The binder covers a long, exposed flank of its target, a DapH/DapD/GlmU-related protein from an unclassified Mesorhizobium. This surface, made up of a short strand and an extended run of loops, offers open backbone edges interspersed with hydrophobic side chains. The binder is an 82-residue miniprotein that meets it with its second strand and second helix.

The target sequence, which may be a single domain of the protein, is: MSIITTGHPLDPSQRRAVTLGKPIAIERNVWIAAGATVIGGVTVGENAVVAAGSVVTRNVPPNTLVGGNPAQVIRSIGAD

The starting binder is: GPLSRNTLVLRLIFPLRPGDGELVEVEMTIIVHREADEATLESIHQVVLQQLKAQGLDDISDEERERLRRIITSNYRRAAAQ

Modelled complex:
Amino acid sequence: MSIITTGHPLDPSQRRAVTLGKPIAIERNVWIAAGATVIGGVTVGENAVVAAGSVVTRNVPPNTLVGGNPAQVIRSIGAD
Amino acid sequence: GPLSRNTLVLRLIFPLRPGDGELVEVEMTIIVHREADEATLESIHQVVLQQLKAQGLDDISDEERERLRRIITSNYRRAAAQ
Repeated sequence: MSIITTGHPLDPSQRRAVTLGKPIAIERNVWIAAGATVIGGVTVGENAVVAAGSVVTRNVPPNTLVGGNPAQVIRSIGAD
Repeated sequence: GPLSRNTLVLRLIFPLRPGDGELVEVEMTIIVHREADEATLESIHQVVLQQLKAQGLDDISDEERERLRRIITSNYRRAAAQ
């Protein structure tokens, strides 16, 4: 965890800084529904949908609906 | 290799006062496609909120939640303008 200061109070003892996890990558046209959690370091692929309340612990392939805890592939999107 | 030239690195830095307590400065890094739409920006907002919840930092006002949304959007727009 690193401490970042950005022009806030001059007294360092009055500040607490938190770095939240490894970077999360979100590709084009992604929908992550309310309450869904994405673990740090995960990539959510293009056009993917993450269902509400899901916990995403692995990369989500593009064009995919995932859900659950841990999130699993429910179906491909656009495969009508 | 390097990140795709179609991606932007958003280094989000935002102050919060959870539970009207001490000021906490939060940093997150989100890698986003250069052509993100509004739905994608809203998804980023949901990711941020859940990360805050995981750290016990989610007792924040509606005004703070709305400010986070604006910070995400402004950081995206600034990065995309490069």

All structures and binding outcomes here are computed predictions, with no measured affinities behind them.

At the start, binder residues 25 to 33 form backbone hydrogen bonds along the target from Arg16 to Ile26. The binder's helix lies alongside, with Ser43, Gln46, Val47, Gln50 and Gln51 facing the target between Ile32 and Val38. Strand and helix converge on the target's Leu20. Each variant is made from the parent, meaning the best design so far, and is compared with it.

The first variant changes glutamine 50 to arginine, and the resulting interface is plausibly less stable. In the parent, this helix residue lies across the target's Gly35, Ala36 and Thr37 and hydrogen-bonds to Thr37. The variant has no reliable pose, so its contacts cannot be read. A longer, charged side chain may be hard to accommodate against such small, uncharged residues. Gln50 stays.

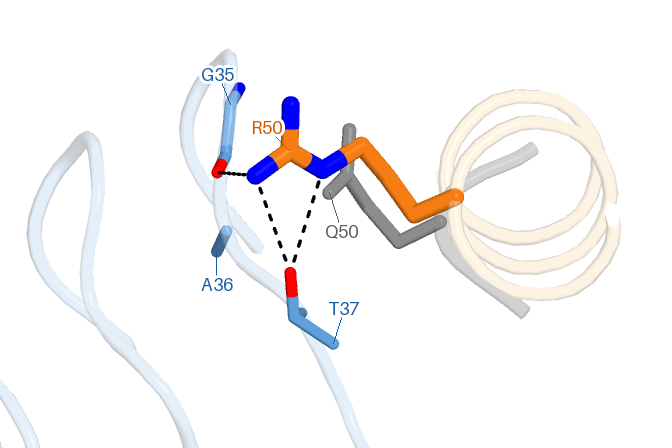
Glutamine 50 to arginine beside the target's Gly35, Ala36 and Thr37, with the old side chain in gray, the new one in orange and target residues in blue. Here and below, any dashes link polar atoms that lie close in one sampled model; a bond that most other predictions lack is treated as absent in the text.

Changing valine 24 to threonine together with glutamate 25 to leucine is expected to leave binding about as it is. Both sit on the binder's strand. Val24 rests against the target's Arg16 and Val18, whereas Thr24 keeps only Arg16. Leu25 retains the backbone hydrogen bonds to Arg16 and Val18 and adds contact with Arg15, while the binder's Leu23 gains a backbone bond to Arg16. Small gains and losses may cancel, and neither edit is kept.

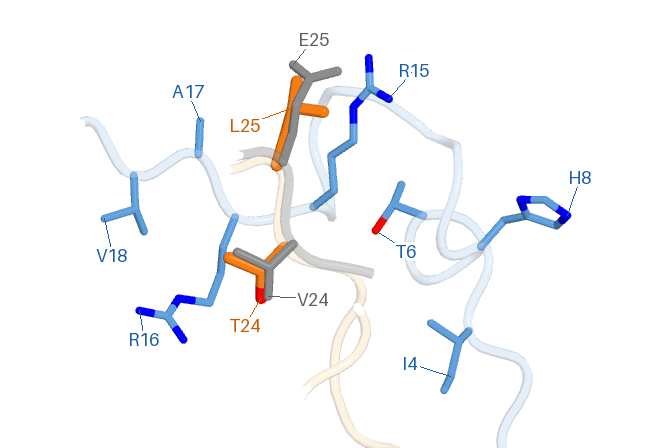
Valine 24 to threonine and glutamate 25 to leucine near the target's Arg15, Arg16, Ala17 and Val18.

For predicted binding, glutamine 46 to methionine is detrimental. Gln46 sits on the helix against the target's Ala34, and with methionine there the binder cannot be placed with confidence. Methionine has a similar reach but lacks the amide, so this position may prefer a polar group that can meet the nearby target backbone. The parent is unchanged.

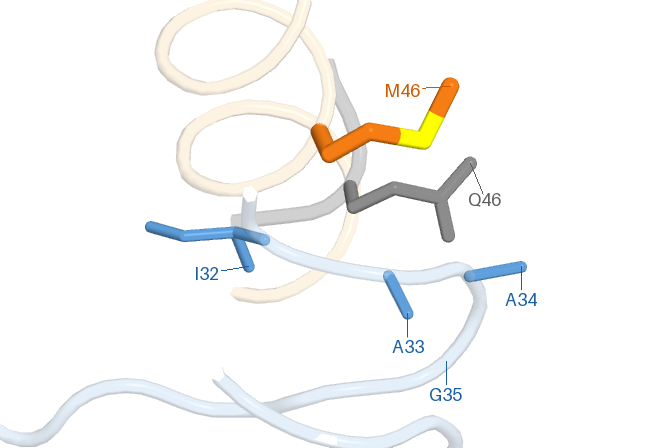
Glutamine 46 to methionine next to the target's Ile32, Ala33, Ala34 and Gly35.

The glutamate 27 to methionine variant is modelled to engage the target about as strongly as the parent does. Either residue joins the strand to the target's Val18 and Leu20 through backbone hydrogen bonds. These need no particular side chain, which probably explains why an acid can give way to a hydrophobic group with so little effect. Glu27 is retained.

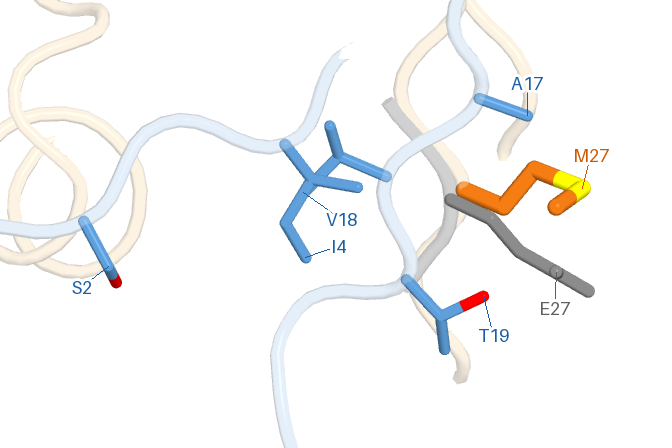
Glutamate 27 to methionine alongside the target's Ala17, Val18 and Thr19.

With glutamine 46 to asparagine and glutamine 50 to isoleucine both in place, predicted binding falls sharply. The two glutamines, a helical turn apart, cover the target from Ala34 to Thr37, and the variant yields no dependable arrangement to compare with that. Isoleucine removes the amide that bonds to Thr37, and it branches close to the backbone, which helices tend to disfavor. This variant alone cannot divide the loss between the edits, and the pair is dropped.

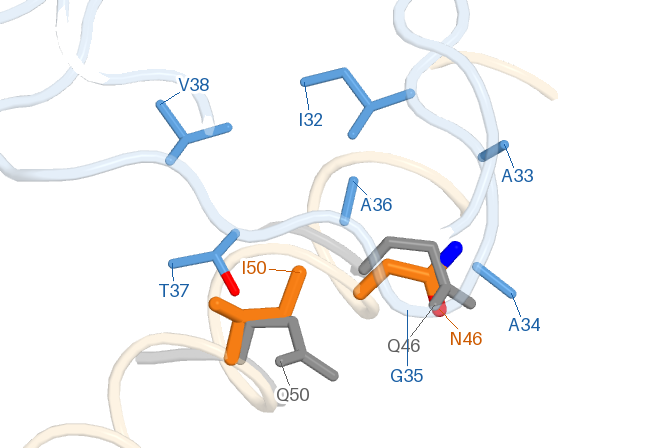
Glutamine 46 to asparagine and glutamine 50 to isoleucine facing the target from Ile32 to Val38.

After leucine 23 to phenylalanine, the interface is plausibly as stable as before. Leu23, in the loop leading into the strand, only grazes the target's Arg15 and Arg16. Phenylalanine rests on Pro9 instead. Aromatic rings often pair well with proline, but this contact at the rim seems to add little, so Leu23 stays.

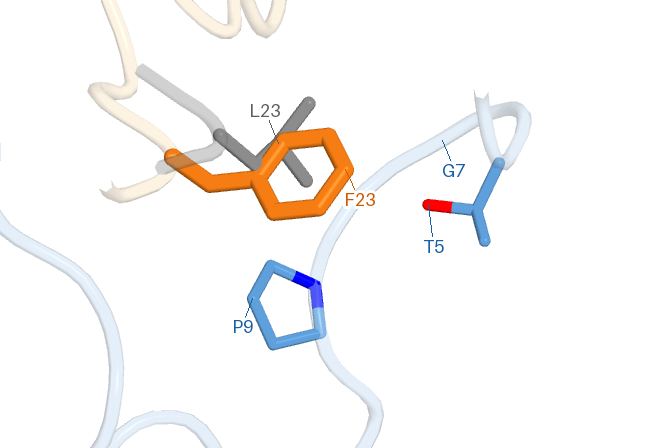
Leucine 23 to phenylalanine near the target's Thr5, Gly7 and Pro9.

Histidine 33 to glutamate is expected to weaken binding. At the far end of the strand, His33 forms a backbone hydrogen bond with the target's Ile26 and lies against Arg28. An acid beside an arginine looks attractive, yet the variant has no trustworthy pose. The flat ring may provide packing that glutamate cannot, and the target's own Glu27 could repel the new charge. His33 is kept.

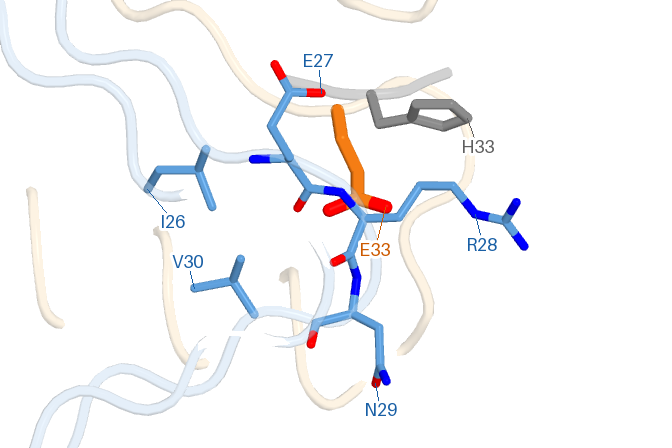
Histidine 33 to glutamate, with the variant laid onto the parent's pose, near the target's Ile26, Glu27 and Arg28.

For predicted binding, methionine 28 to glutamine is strongly beneficial. Met28, midway along the strand, packs against the target's Leu20. Glutamine keeps that contact and adds a hydrogen bond to the backbone of Lys22, while the binder's Gln51 also comes to rest on Leu20. The likely advantage is a side chain whose stem still covers the leucine while its tip satisfies an exposed polar group in the target's loop. This variant becomes the parent.

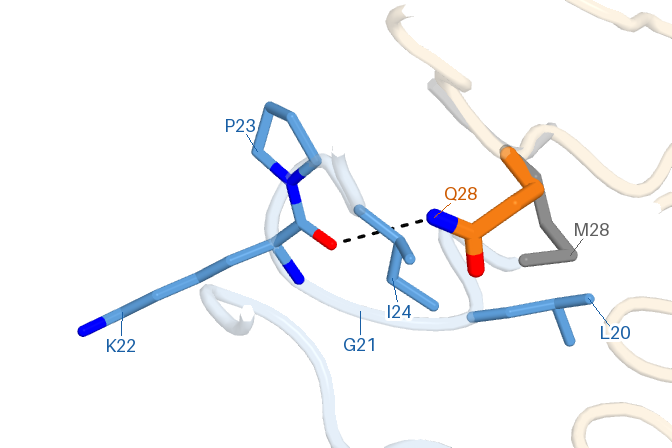
Methionine 28 to glutamine against the target's loop from Leu20 to Ile24.

The glutamine 51 to arginine variant is predicted to engage the target more strongly than its new parent does. From the helix, Gln51 touches the target's Leu20 and Ile24 and hydrogen-bonds to the backbone of Val38. Arginine keeps the Val38 bond, lies against Leu20 and Gly21, and also bonds to the backbone of Lys22. Its length and multiple donor groups appear to let it bridge separate stretches of the target.

The surrounding contacts shift too. The binder's Gln28 moves its hydrogen bond from Lys22 to Gly21, Ile30 meets the target's Ile24, and Ala39 meets Trp31. The binder's Glu25 loses a salt bridge to Arg15, and Thr29 loses its backbone bond to Ile24. Arg51 is carried forward along with Gln28.

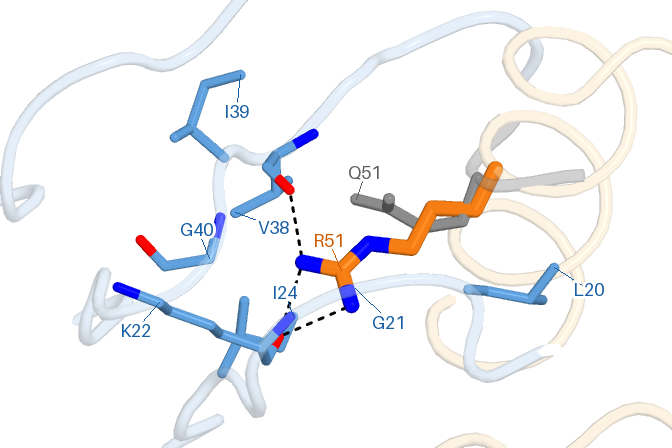
Glutamine 51 to arginine among the target's Leu20, Gly21, Lys22, Ile24 and Val38.

With serine 61 changed to threonine, computed binding stays level. This binder loop position makes no lasting contact with the target as either residue, so an extra methyl group has little chance to matter. The edit is not kept.

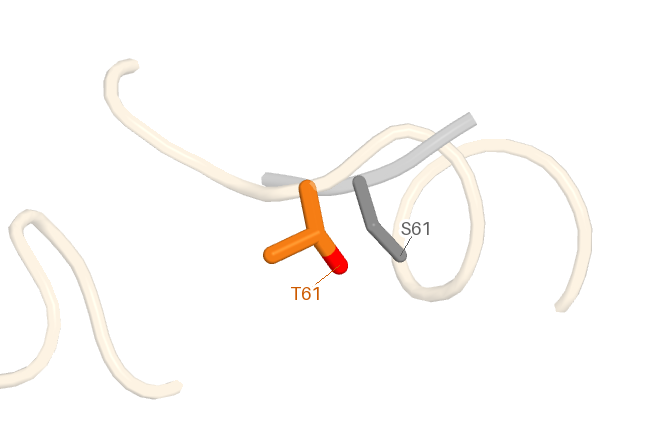
Serine 61 to threonine, with no target residue close enough to be drawn.

The interface after valine 26 to proline is plausibly less stable. Both residues touch the target's Leu20, but the binder's Val24 loses Val18 and Ala39 loses Trp31. New contacts, from Gln28 to the backbone of Lys22 and from Val47 to Val38, do not appear to compensate. Proline restricts the backbone and lacks an amide hydrogen, so it probably disturbs a strand that valine suits well. Val26 remains.

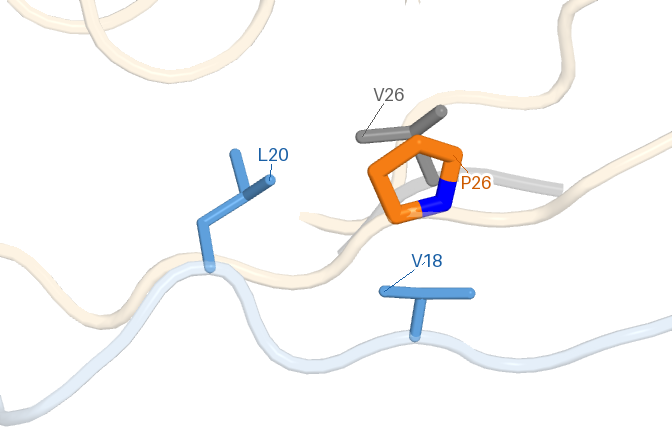
Valine 26 to proline beside the target's Val18 and Leu20.

Glutamine 55 to methionine is expected to weaken binding. In the parent, this helix residue hydrogen-bonds to the backbone of the target's Leu20, and methionine exchanges that bond for packing on Val18 and Leu20. Along the binder's strand, Glu25 and Thr29 regain their earlier links and Gln28 switches back from Gly21 to Lys22, but Ile30 leaves Ile24 and His33 loses its backbone bond to Ile26. The added hydrophobic contact may not repay the lost polar one and the rearrangement. Gln55 is retained.

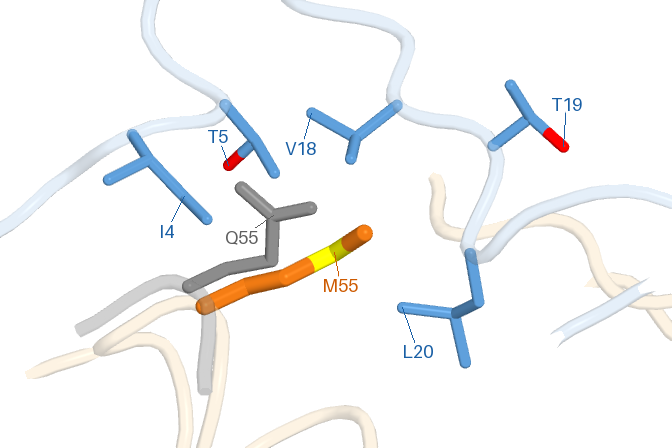
Glutamine 55 to methionine near the target's Val18, Thr19 and Leu20.

For predicted binding, leucine 52 to methionine is detrimental. Either side chain reaches from the helix to the target's Leu20, so the contacts do not explain the difference. Branched leucine may simply fit more snugly than flexible methionine. The parent stands.

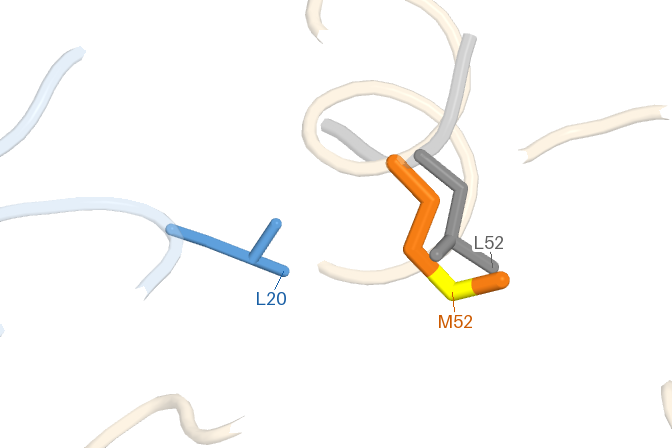
Leucine 52 to methionine against the target's Leu20.

The glutamate 35 to glutamine variant is modelled to hold the target about as firmly as the parent does. Glu35, in the loop after the strand, forms a salt bridge with the target's Arg28, which neutral glutamine merely brushes. Charge pairs at the edge of an interface compete with water and often contribute little, as seems to be true here. Glu35 stays.

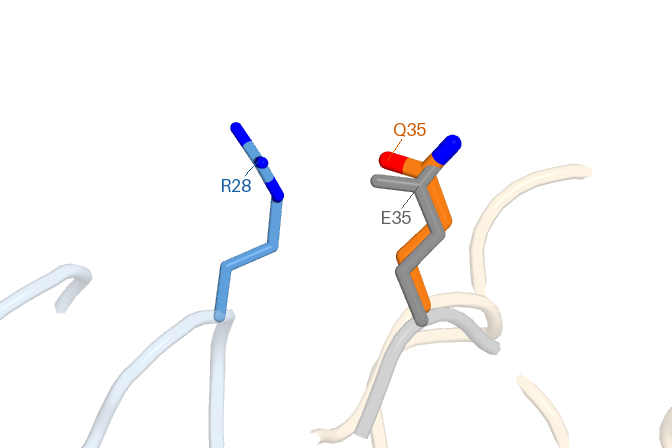
Glutamate 35 to glutamine opposite the target's Arg28.

With glutamate 25 to arginine and glutamine 46 to asparagine both in place, predicted binding rises. Arg25 makes the same backbone bonds to the target's Arg16 and Val18 as glutamate does. On the helix, Asn46 keeps the contact with Ala34, adds Ala33 and hydrogen-bonds to the backbone of Ile32. The binder's Glu27 loses a hydrogen bond to Thr19, and Ala39 loses contact with Trp31.

The shorter amide seems well placed to meet the target's backbone, although the edits arrive together and neither can claim the gain alone. Asn46 also appears in the earlier pairing with Ile50, which casts suspicion on the isoleucine for that loss, though the parent was different. Both new edits are carried forward.

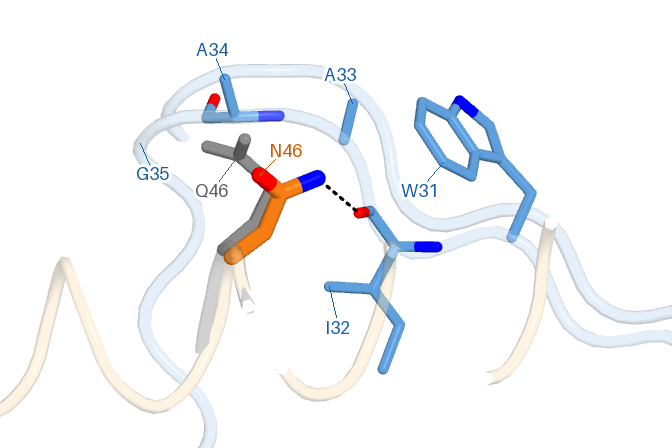
Glutamine 46 to asparagine beside the target's Trp31, Ile32, Ala33 and Ala34.

After arginine 25 to serine, the interface is plausibly as stable as before. Serine preserves the backbone bonds to the target's Arg16 and Val18, so arginine's length and charge appear dispensable. This points toward Asn46 as the source of the preceding gain, without excluding some benefit from removing the glutamate. Arg25 remains in the parent.

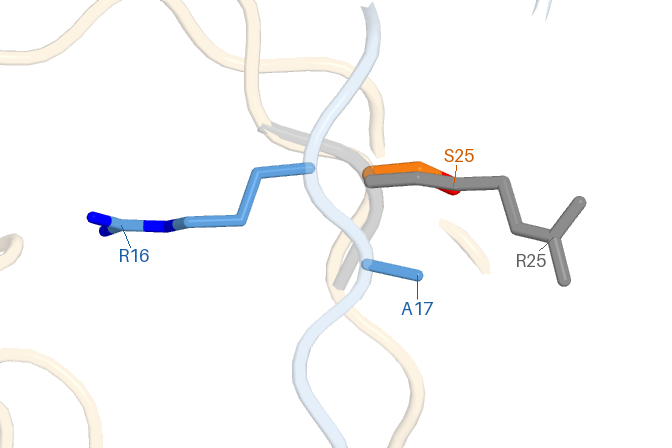
Arginine 25 to serine, with the parent laid onto the variant's pose, near the target's Arg16 and Ala17.

Changing glutamate 22 to tryptophan together with glutamine 50 to valine is expected to weaken binding greatly. In the binder's loop, Glu22 only skims the target's Arg16, whereas tryptophan settles on Pro9. Val50 covers Gly35, Ala36 and Thr37, just as glutamine does. The binder's Thr29 and Arg51 gain contacts with Ile24, as does Val47 with Val38, but Gln28 loses its bond to Gly21, His33 leaves the target's Glu27, and the Glu35 salt bridge breaks.

Either edit could be responsible. Still, every variant that replaces Gln50 fares worse, which suggests that its unbranched, neutral side chain suits this spot. Both edits are discarded.

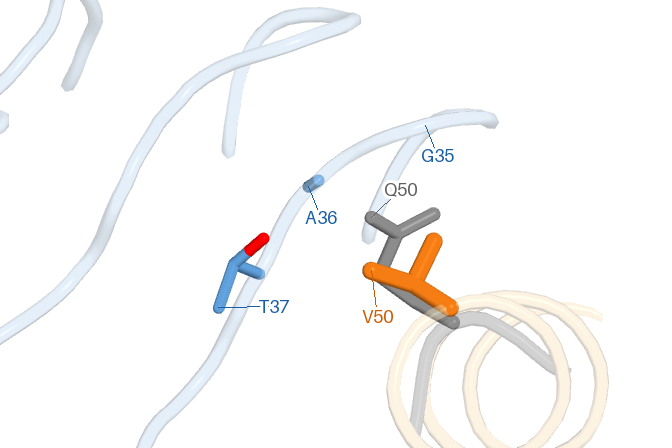
Glutamine 50 to valine over the target's Gly35, Ala36 and Thr37.

For predicted binding, glutamate 42 to arginine is neutral. Both residues extend from the helix to lie on the target's Trp31, perhaps using their hydrocarbon stems, which would make the charge at the tip unimportant. The binder's Glu35 again loses its salt bridge to Arg28, here without evident cost. Glu42 is kept.

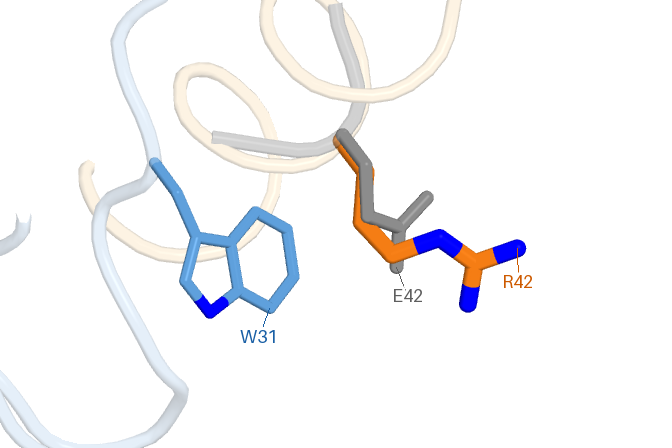
Glutamate 42 to arginine against the target's Trp31.

The best design overall carries glutamate 25 to arginine, methionine 28 to glutamine, glutamine 46 to asparagine and glutamine 51 to arginine. It is predicted to bind far better than the starting binder, and its interface is modelled with confidence.

Its sequence is: GPLSRNTLVLRLIFPLRPGDGELVRVEQTIIVHREADEATLESIHNVVLQRLKAQGLDDISDEERERLRRIITSNYRRAAAQ

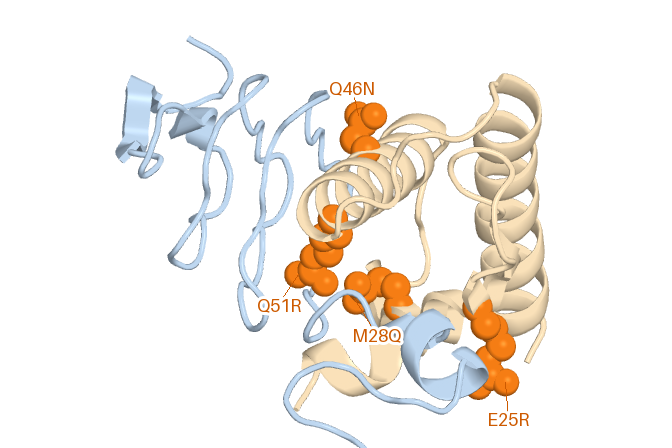
The whole final complex, with the target in pale blue, the binder in pale orange and the side chains that differ from the start as orange spheres.

Against this target, the predictions favor a binder that pairs a regular strand with the exposed backbone and then uses polar side chains to reach the backbone groups left over. The clearest gains come from glutamine at binder position 28 and arginine at 51, which both cover the target's Leu20 while hydrogen-bonding to the adjoining loop, with the arginine also reaching Val38. Asparagine at 46, bonded to the backbone of Ile32, is a probable further asset. The models also prefer to keep valine at 26 and leucine at 52 against Leu20, histidine at 33 beside Arg28, and glutamine at 50 and 55.

Binder positions 25 and 27 contribute mainly through their backbone and tolerate the side chains tried, while the edits at 23, 35, 42 and 61 make little predicted difference. The changes to avoid are proline at 26, an acid at 33, methionine at 46, 52 or 55, and arginine or, probably, a β-branched residue at 50. Added hydrophobic bulk brings no predicted gain in these variants, and the favored side chains are those that keep their packing while bringing a hydrogen-bonding group to the target's backbone.